Side-chain swaps in a minibinder against acylphosphatase

The target was an acylphosphatase from unclassified Elusimicrobiota, a member of a family of small enzymes that hydrolyze acyl phosphates. Its binding site combined a helix and neighboring loops, which presented aromatic side chains, with an acidic stretch near the end of the chain.

Target sequence: MRMHMLIKGKVQGVGYRFFTVQAANKMGLKGWVQNLPDGDVEAEVQGTEELISSFVNHLKKGHAWARVDSMQTEPLPEKSGESDFEIRG

Starting minibinder, 67 residues: SPLERKKRRKIRHIRQAQRDVSRHYRQRRAELVALGGKADGAIRKLESQYAEFEREMRQGIADVRAM

Predicted starting complex, target first:
């Protein structure tokens, strides 16, 4: 499955995108993460439902330097051709 | 090469994370120090968290270089 994520809080300028990439690659998930101009973080993640659920839960509280205030997720069609998880911007 | 560009990009992102967290750490530590001795436990916790983060960043750089 693939999922879009919009993450709000103190999530920029605290190493959160790198934390996200590390977690995703350790779990073998594919996709990307980026900062948005309004201070939010946006991501797309692809993998098994179980791994995506673990990833989402980890992103909520697993980075001591960030504060996640809310996380919105929506299902997406799967993509082919991605080899890993990377920072887009 | 495409691989070397990817490695440089990954290392650039790790170093940006180091700068961001270091700035935040110094600011937060200074705030706790200003509270005085009652914040000593919070300072030790913050220092431990920062040390763990730095270890993770060093390992990340090593992993990228080994790609």
């Amino acid at each position: 499955m693939r999922m879009h994520m919009l993450i709000k809080g103190k999530v920029q300028g605290v190493g959160y995108r790198f934390f996200t990439v590390q977690a995703a690659n350790k779990m073998g998930l594919k996709g990307w993460v980026q900062n948005l101009p309004d201070g939010d973080v946006e991501a797309e993640v692809q993998g098994t439902e179980e791994l995506i659920s673990s990833f989402v839960n980890h992103l909520k509280k697993g980075h001591a330097w960030a504060r996640v205030d809310s996380m919105q997720t929506e299902p997406l069609p799967e993509k082919s051709g991605e080899s890993d998880f990377e920072i887009r911007g | 090469s495409p691989l070397e560009r990817k490695k440089r990009r990954k290392i650039r992102h790790i170093r940006q994370a180091q700068r961001d967290v270091s700035r935040h750490y110094r600011q937060r530590r200074a705030e706790l120090v200003a509270l005085g001795g009652k914040a000593d436990g919070a300072i030790r916790k913050l220092e431990s968290q920062y040390a763990e983060f730095e270890r993770e960043m060093r390992q990340g750089i090593a992993d990228v270089r080994a790609m």

The binder used two helices. On the first, Lys6 and Lys10 formed salt bridges with target Asp84, Arg9 paired with target Glu86, and His13 rested on target Ile87. Both helices met the aromatic residues: binder Ile14, Ala17 and Met57 lay by target Phe18, while binder Val21, His24, Tyr25, Leu46, Gln49 and Tyr50 gathered around target Trp65. All structures and effects described here came from computation, not from experiment.

1. Introducing E52K gave an improvement in predicted binding over the starting design. Position 52, on the binder's second helix, made no lasting contact with the target as either glutamate or lysine, so the contacts did not explain the gain. Reversing the charge may have altered longer-range electrostatics or interactions within the binder. The swap was carried forward.

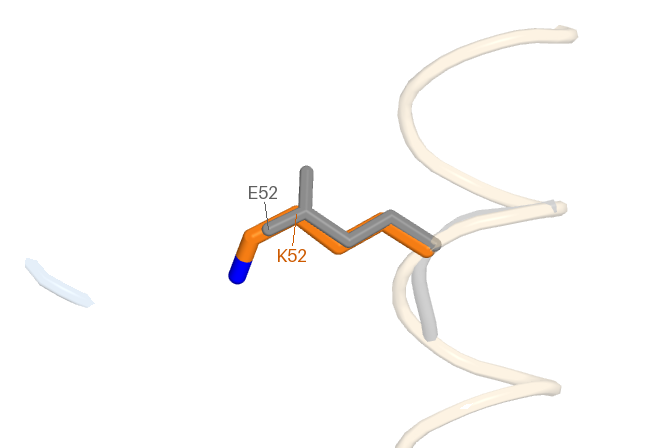
The E52K swap, with the old side chain gray and the new one orange; target residues, blue in these close-ups, were too distant to be drawn here. Only one of the repeated predictions is pictured each time, with dashes for its possible hydrogen bonds; the text counts only contacts that most of the models share.

2. Due to A17Q and G60A, the modelled interaction was greatly reinforced. On the first helix, Ala17 had only grazed target Gly15 and Phe18. Glutamine packed against those residues and target Arg17, and its amide formed a hydrogen bond to the Phe18 backbone. On the second helix, Gly60 had scarcely reached target Phe18 and Gln22, whereas alanine, which also favors a helix more than glycine does, set a methyl group against the ring. Elsewhere, binder Lys6 gained a hydrogen bond to target Ser83, and binder Lys10 and Asp20 gained salt bridges to target Glu86 and Arg17, respectively, although some packing on target Val14 and Trp65 was lost. A closer fit around Phe18 was a plausible cause, but neither swap could be credited alone. Both were kept.

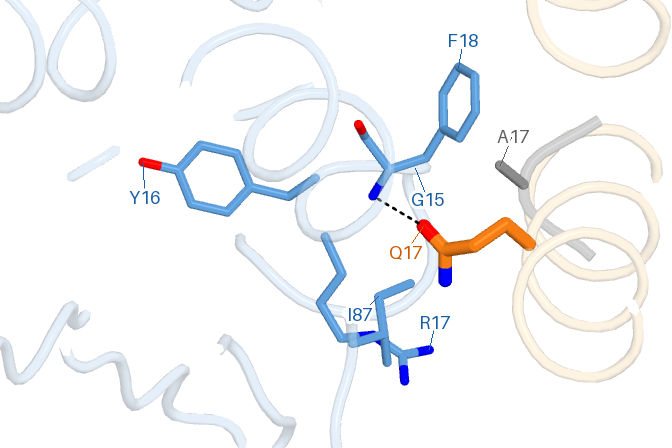
The A17Q swap beside target Gly15, Tyr16, Arg17, Phe18 and Ile87.

3. In the variant with Y50W and F53W, the predicted bond with the target was weaker than in the best design so far. Both positions lay on the second helix, and position 50 stayed against target Trp65. Phe53 had touched target Gly15, Phe18 and His63; tryptophan gave up Gly15 and added target Phe19 and Trp65. Meanwhile, binder Lys10 lost its salt bridge to target Glu86. The larger rings may have nudged the binder out of its best alignment, and the pair was dropped.

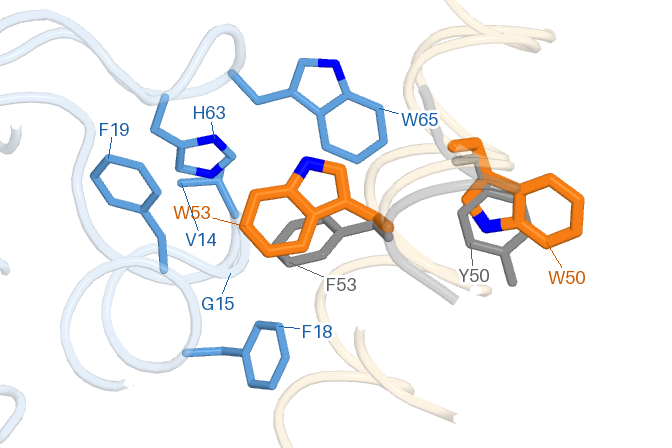
The F53W and Y50W swaps among target Val14, Gly15, Phe18, Phe19, His63 and Trp65.

4. In the presence of H24Y, computed binding appeared essentially unaffected. His24, on the first helix, lay against target Val14 and Trp65. Tyrosine preserved that packing and added a hydrogen bond to target Lys10. A bond to a flexible lysine competes with water, which may be why it brought no clear benefit. Histidine stayed.

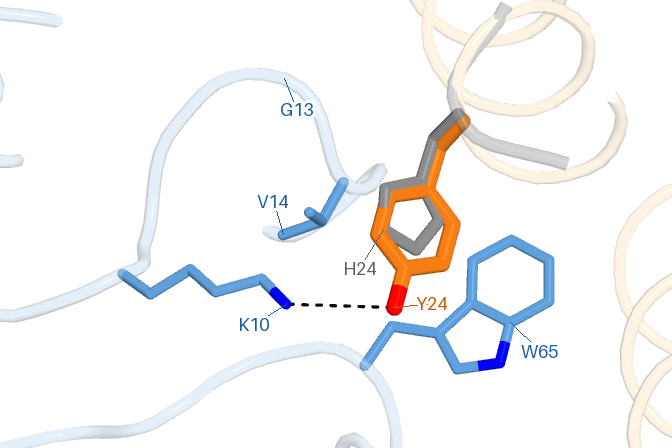
The H24Y swap with target Lys10, Gly13, Val14 and Trp65.

5. The binder bearing R9W and H24M was predicted to stick to the target far worse than the best design so far. Both swaps fell on the first helix, where Arg9 had paired with target Glu86 and His24 had rested on target Val14 and Trp65. The variant could not be placed reliably on the target, so its new contacts were unknown. A bulky ring facing an acidic residue, the loss of a ring beside Trp65, or both might have been responsible. Neither swap was kept.

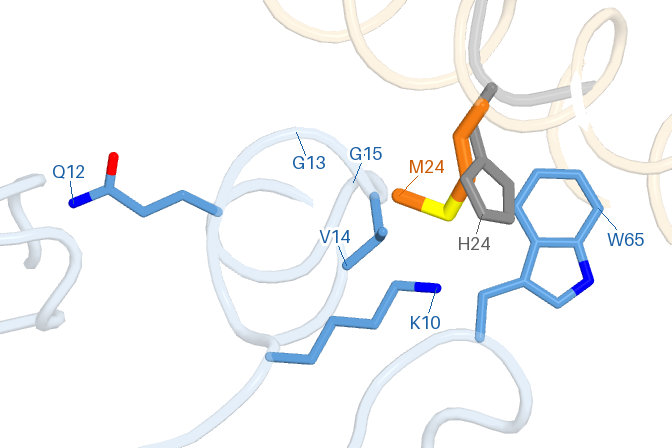
The H24M swap, laid onto the earlier design's pose, near target Lys10, Gly13, Val14 and Trp65.

6. The next design carried Q17E and F53M; its predicted binding was enhanced. Like glutamine, binder Glu17 packed against target Arg17 and Phe18 and bonded to the Phe18 backbone. It also formed a backbone hydrogen bond and a salt bridge with Arg17, and exchanged packing on target Gly15 for Ile87. A carboxylate is well suited to backbone NH groups beside a positive charge. At binder position 53, flexible methionine left target Gly15 and Phe18, retained His63 and reached Trp65. In addition, binder His13 bonded to the backbone of target Ile87, and binder Tyr25 returned to Trp65. Either swap or both could have supplied the gain, and they went forward together.

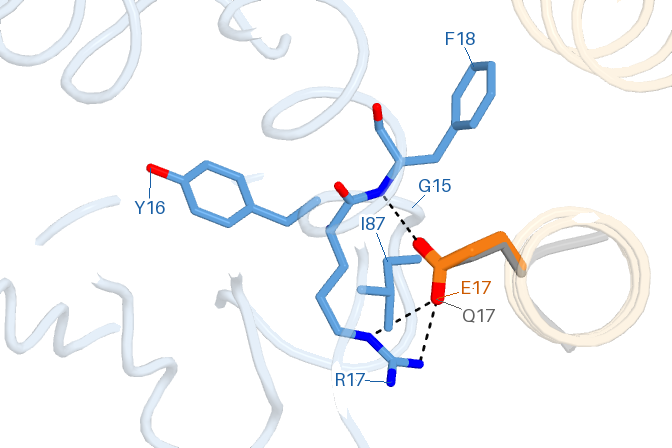
The Q17E swap with target Gly15, Tyr16, Arg17, Phe18 and Ile87.

7. Introducing E17K and Y50F brought a steep decline in predicted binding. No trustworthy arrangement of the complex emerged. Previously, binder Glu17 had engaged target Arg17 and the adjoining backbone, and binder Tyr50 had leaned on target Trp65. Lysine would put a long, positive side chain beside the arginine, which seemed more disruptive than removing a hydroxyl at position 50, although the swaps were not tested separately. Both were discarded.

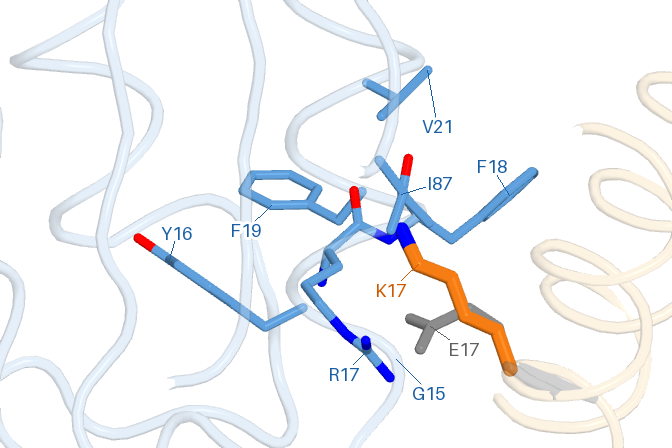
The E17K swap, laid onto the earlier design's pose, near target Gly15, Arg17, Phe18 and Ile87.

8. With I14L and Y50R, the modelled interaction was largely undisturbed. At position 14 on the first helix, leucine met target Phe18 as its isomer isoleucine had. Arginine took over from Tyr50 against target Trp65, as its long chain and flat end group allow, and binder Glu56 gained a hydrogen bond to target Gln22. The new residues seemed to be adequate substitutes with no net advantage, and they were not adopted.

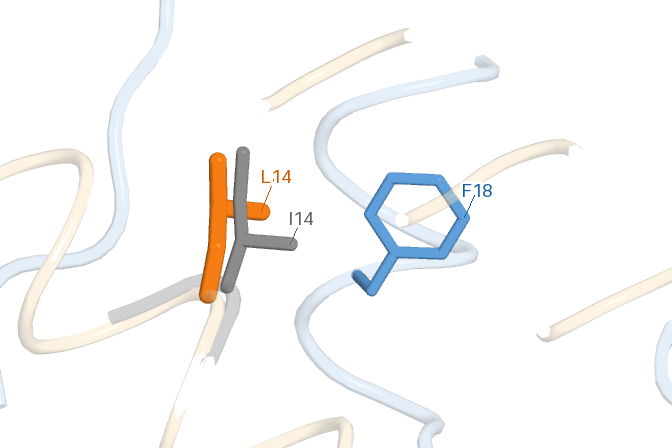
The I14L swap next to target Phe18.

9. In the variant with E17P and Y50M, the computed bond with the target was far weaker than in the best design so far. Methionine maintained the packing of position 50 on target Trp65. Proline still touched target Phe18 but lacked glutamate's backbone hydrogen bonds, its salt bridge, and its packing on target Arg17 and Ile87. Proline also has no backbone NH to donate within a helix, so strain in the middle of the first helix was a likely cause. The design was set aside.

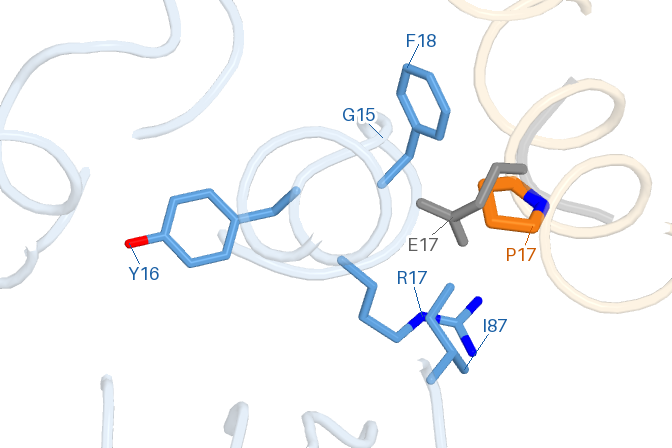
The E17P swap beside target Gly15, Tyr16, Arg17, Phe18 and Ile87.

10. In the presence of E17Y and Y25H, predicted binding appeared sharply diminished. Binder Tyr17 still packed against target Arg17, Phe18 and Ile87, but a hydrogen bond to Arg17 replaced the salt bridge and backbone bonds. Farther along the first helix, the smaller His25 only brushed target Trp65, where tyrosine had packed. Binder His13 also lost its bond to the Ile87 backbone, and binder Asp20 its salt bridge with Arg17. Crowding at position 17 and thinner cover over Trp65 may each have contributed. Neither swap was retained.

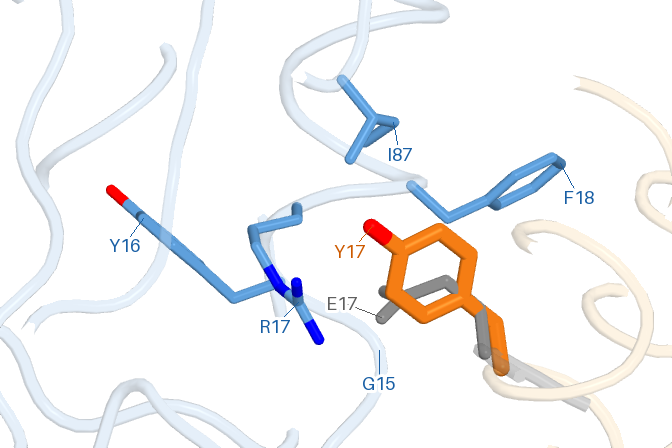
The E17Y swap among target Gly15, Tyr16, Arg17, Phe18 and Ile87.

11. The binder bearing H24Y, now alongside Glu17 and Met53, was expected to stick about as well as the best design so far. Tyrosine again reproduced histidine's packing on target Val14 and Trp65, and this time both bonded to and lay against target Lys10. As in design 4, reaching that lysine seemed to be worth little, and His24 remained.

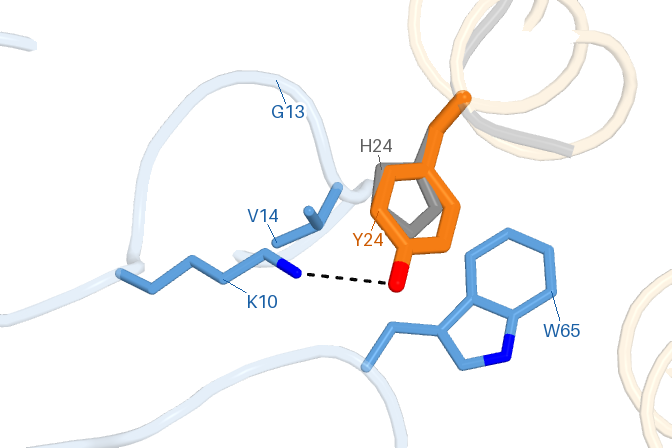
The H24Y swap near target Lys10, Gly13, Val14 and Trp65.

12. This design combined Q16L and Y50M; predicted binding was preserved. Gln16, on the first helix, had only skimmed target Arg17, and leucine made no persistent contact. Methionine again replaced tyrosine against target Trp65. Its acceptance here suggested that position 50 did not need a ring, and that proline was the main liability in design 9. The swaps were not carried forward.

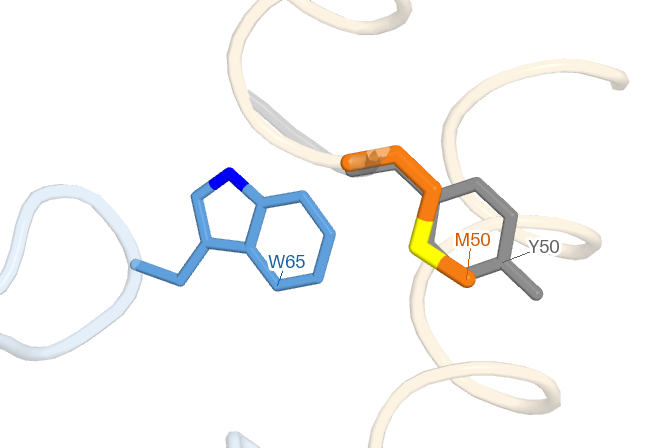
The Y50M swap next to target Trp65.

13. Introducing Q49Y produced no real shift in computed binding. Gln49, on the second helix, had packed against target Trp65 and formed a hydrogen bond with it. Tyrosine spread across target His63, Ala64 and Trp65, bonding instead to His63 and the Ala64 backbone, while binder Tyr25 lost its hold on Trp65. The gains and losses may have cancelled, and glutamine was kept.

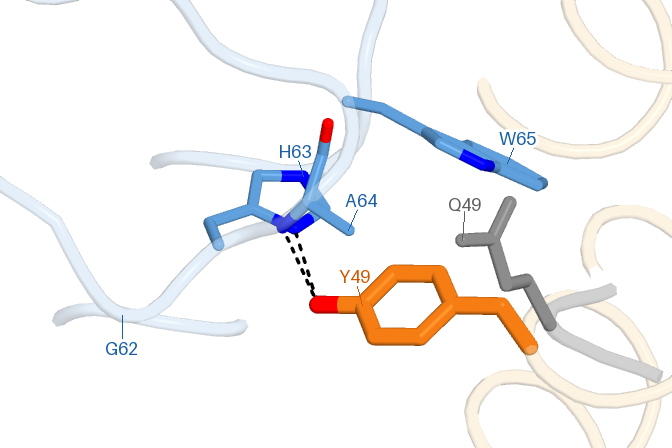
The Q49Y swap with target Gly62, His63, Ala64 and Trp65.

14. With R9A, the predicted interaction was essentially undisturbed. Alanine gave up the salt bridge to target Glu86 and found no stable partner, and binder Glu17 slipped off target Ile87. The bridge evidently contributed little, as is common for ion pairs exposed to water. Its loss alone was therefore unlikely to explain design 5. Arg9 stayed.

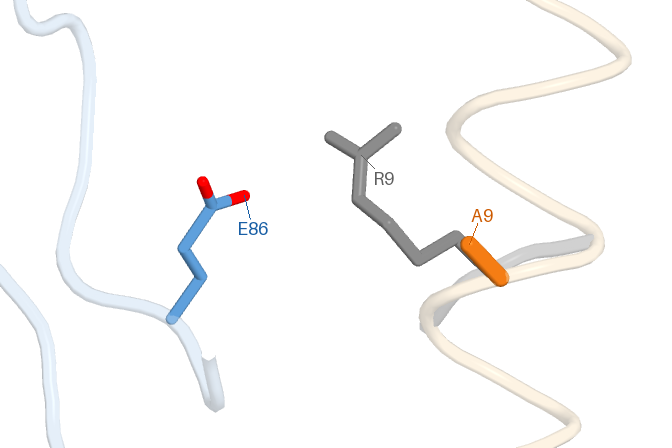
The R9A swap beside target Glu86.

15. In the E17A variant, the modelled bond with the target was about as strong as in the best design so far. Alanine retained only the packing on target Phe18, without glutamate's backbone bonds or salt bridge. The links from binder His13 to the target Ile87 backbone, binder Asp20 to target Arg17, and binder Met53 to target His63 also disappeared, while binder Gln49 gained packing on target Ala64. The contacts did not explain so mild an outcome. Perhaps glutamate's bonds only just repaid the cost of stripping water from its charge. If position 17 drove the declines in designs 7, 9 and 10, the cause was probably what had been put there more than what had been removed. Glu17 was retained.

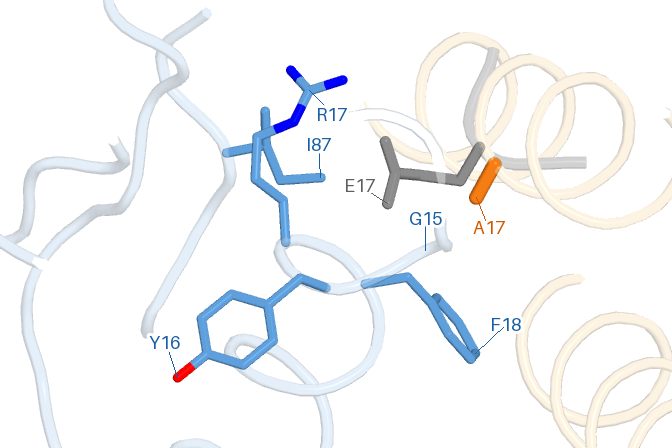
The E17A swap with target Gly15, Tyr16, Arg17, Phe18 and Ile87.

16. In the presence of E56Q, predicted binding appeared unaffected. At this position on the second helix, glutamate and glutamine both lay against target Phe18. The two are nearly alike in shape, so the contact probably did not depend on charge. The swap was not taken up.

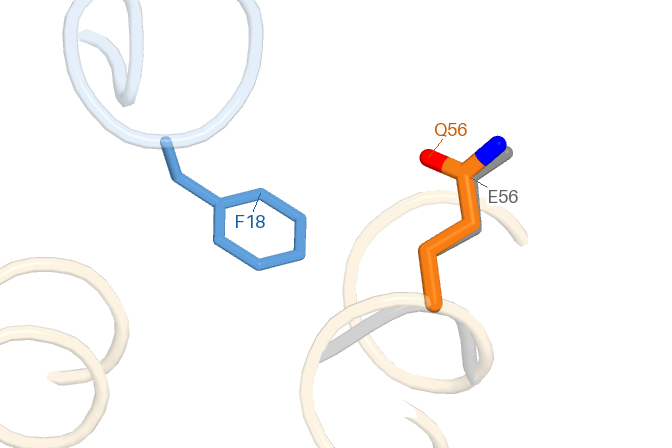
The E56Q swap next to target Phe18.

17. The binder bearing K10R and E56D was predicted to hold the target about as well as the best design so far. Binder Lys10 had been paired with target Asp84, and arginine's broader charged group reached target Glu86 as well. The shorter Asp56 still touched target Phe18. Binder His13 gained packing on target Arg88, but binder Lys6 let go of target Ser83 and Asp84, and binder Ile14 left Phe18. The contacts seemed merely to have been redistributed, and neither swap was kept.

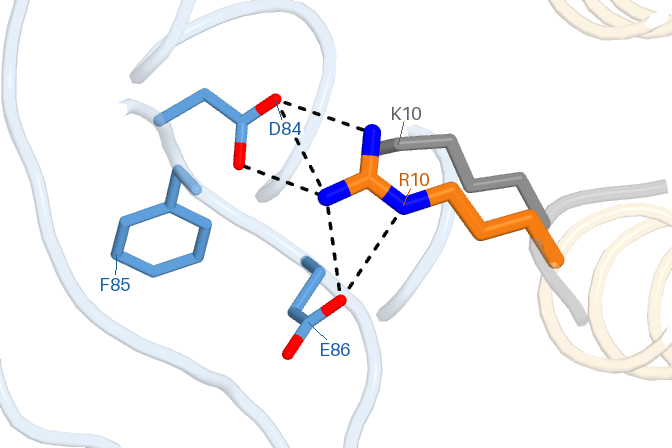
The K10R swap beside target Asp84, Phe85 and Glu86.

18. This design paired R9K with L46V; computed binding was preserved. Lysine made only glancing contact with target Glu86 and Ile87 in place of arginine's salt bridge, consistent with the tolerance of alanine there. On the second helix, the smaller valine reached target Trp65 as leucine had. Binder Glu17 traded target Ile87 for Gly15, and binder Met53 left target His63, with no evident net cost. The swaps were not adopted.

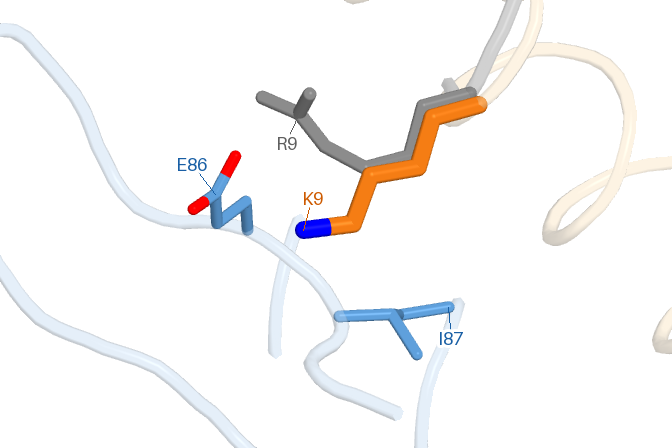
The R9K swap near target Glu86 and Ile87.

The best design overall was design 6, which differed from the start by A17E, E52K, F53M and G60A. Its predicted binding was far better than that of the starting design, and its interface was modelled with confidence.

Final sequence: SPLERKKRRKIRHIRQEQRDVSRHYRQRRAELVALGGKADGAIRKLESQYAKMEREMRQAIADVRAM

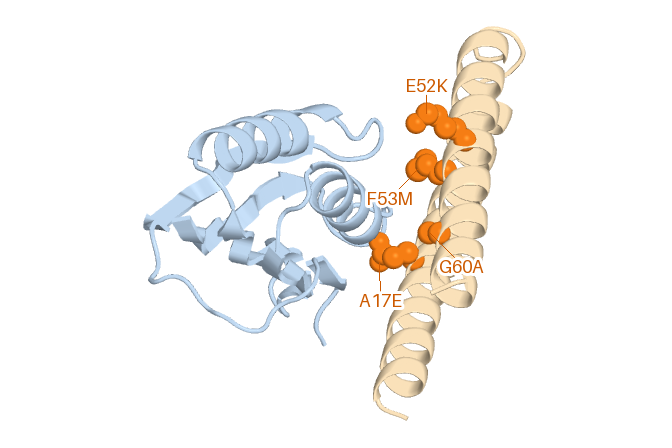
The whole final complex, with the target pale blue, the binder pale orange and the side chains that differ from the start shown as orange spheres.

Against this target, the predictions favored a binder that enclosed both Phe18 and Trp65. Binder Ile14, Glu17, Glu56, Met57 and Ala60 covered the first ring, and binder Val21, His24, Tyr25, Leu46, Gln49, Tyr50 and Met53 covered the second. Packing surface seemed to matter more than exact identity, since binder positions 14, 24, 46, 49, 50 and 56 all accepted substitutes. Alanine at 60 and methionine at 53 each arrived in a favorable pair, whereas lysine at 52 helped alone, without a steady contact. Positive side chains at binder positions 6, 9 and 10 complemented target Asp84 and Glu86, although the charge at 9 was dispensable, and binder His13 bonded to the nearby target backbone.

At binder position 17, the predictions favored a side chain that fitted neatly against target Arg17 and Phe18, either glutamate with its polar bonds or simply alanine. They disfavored designs with a positive charge, a bulky ring or proline there, though each of those came with a second swap. They also argued against tryptophans at both 50 and 53, and against combining tryptophan at 9 with methionine at 24.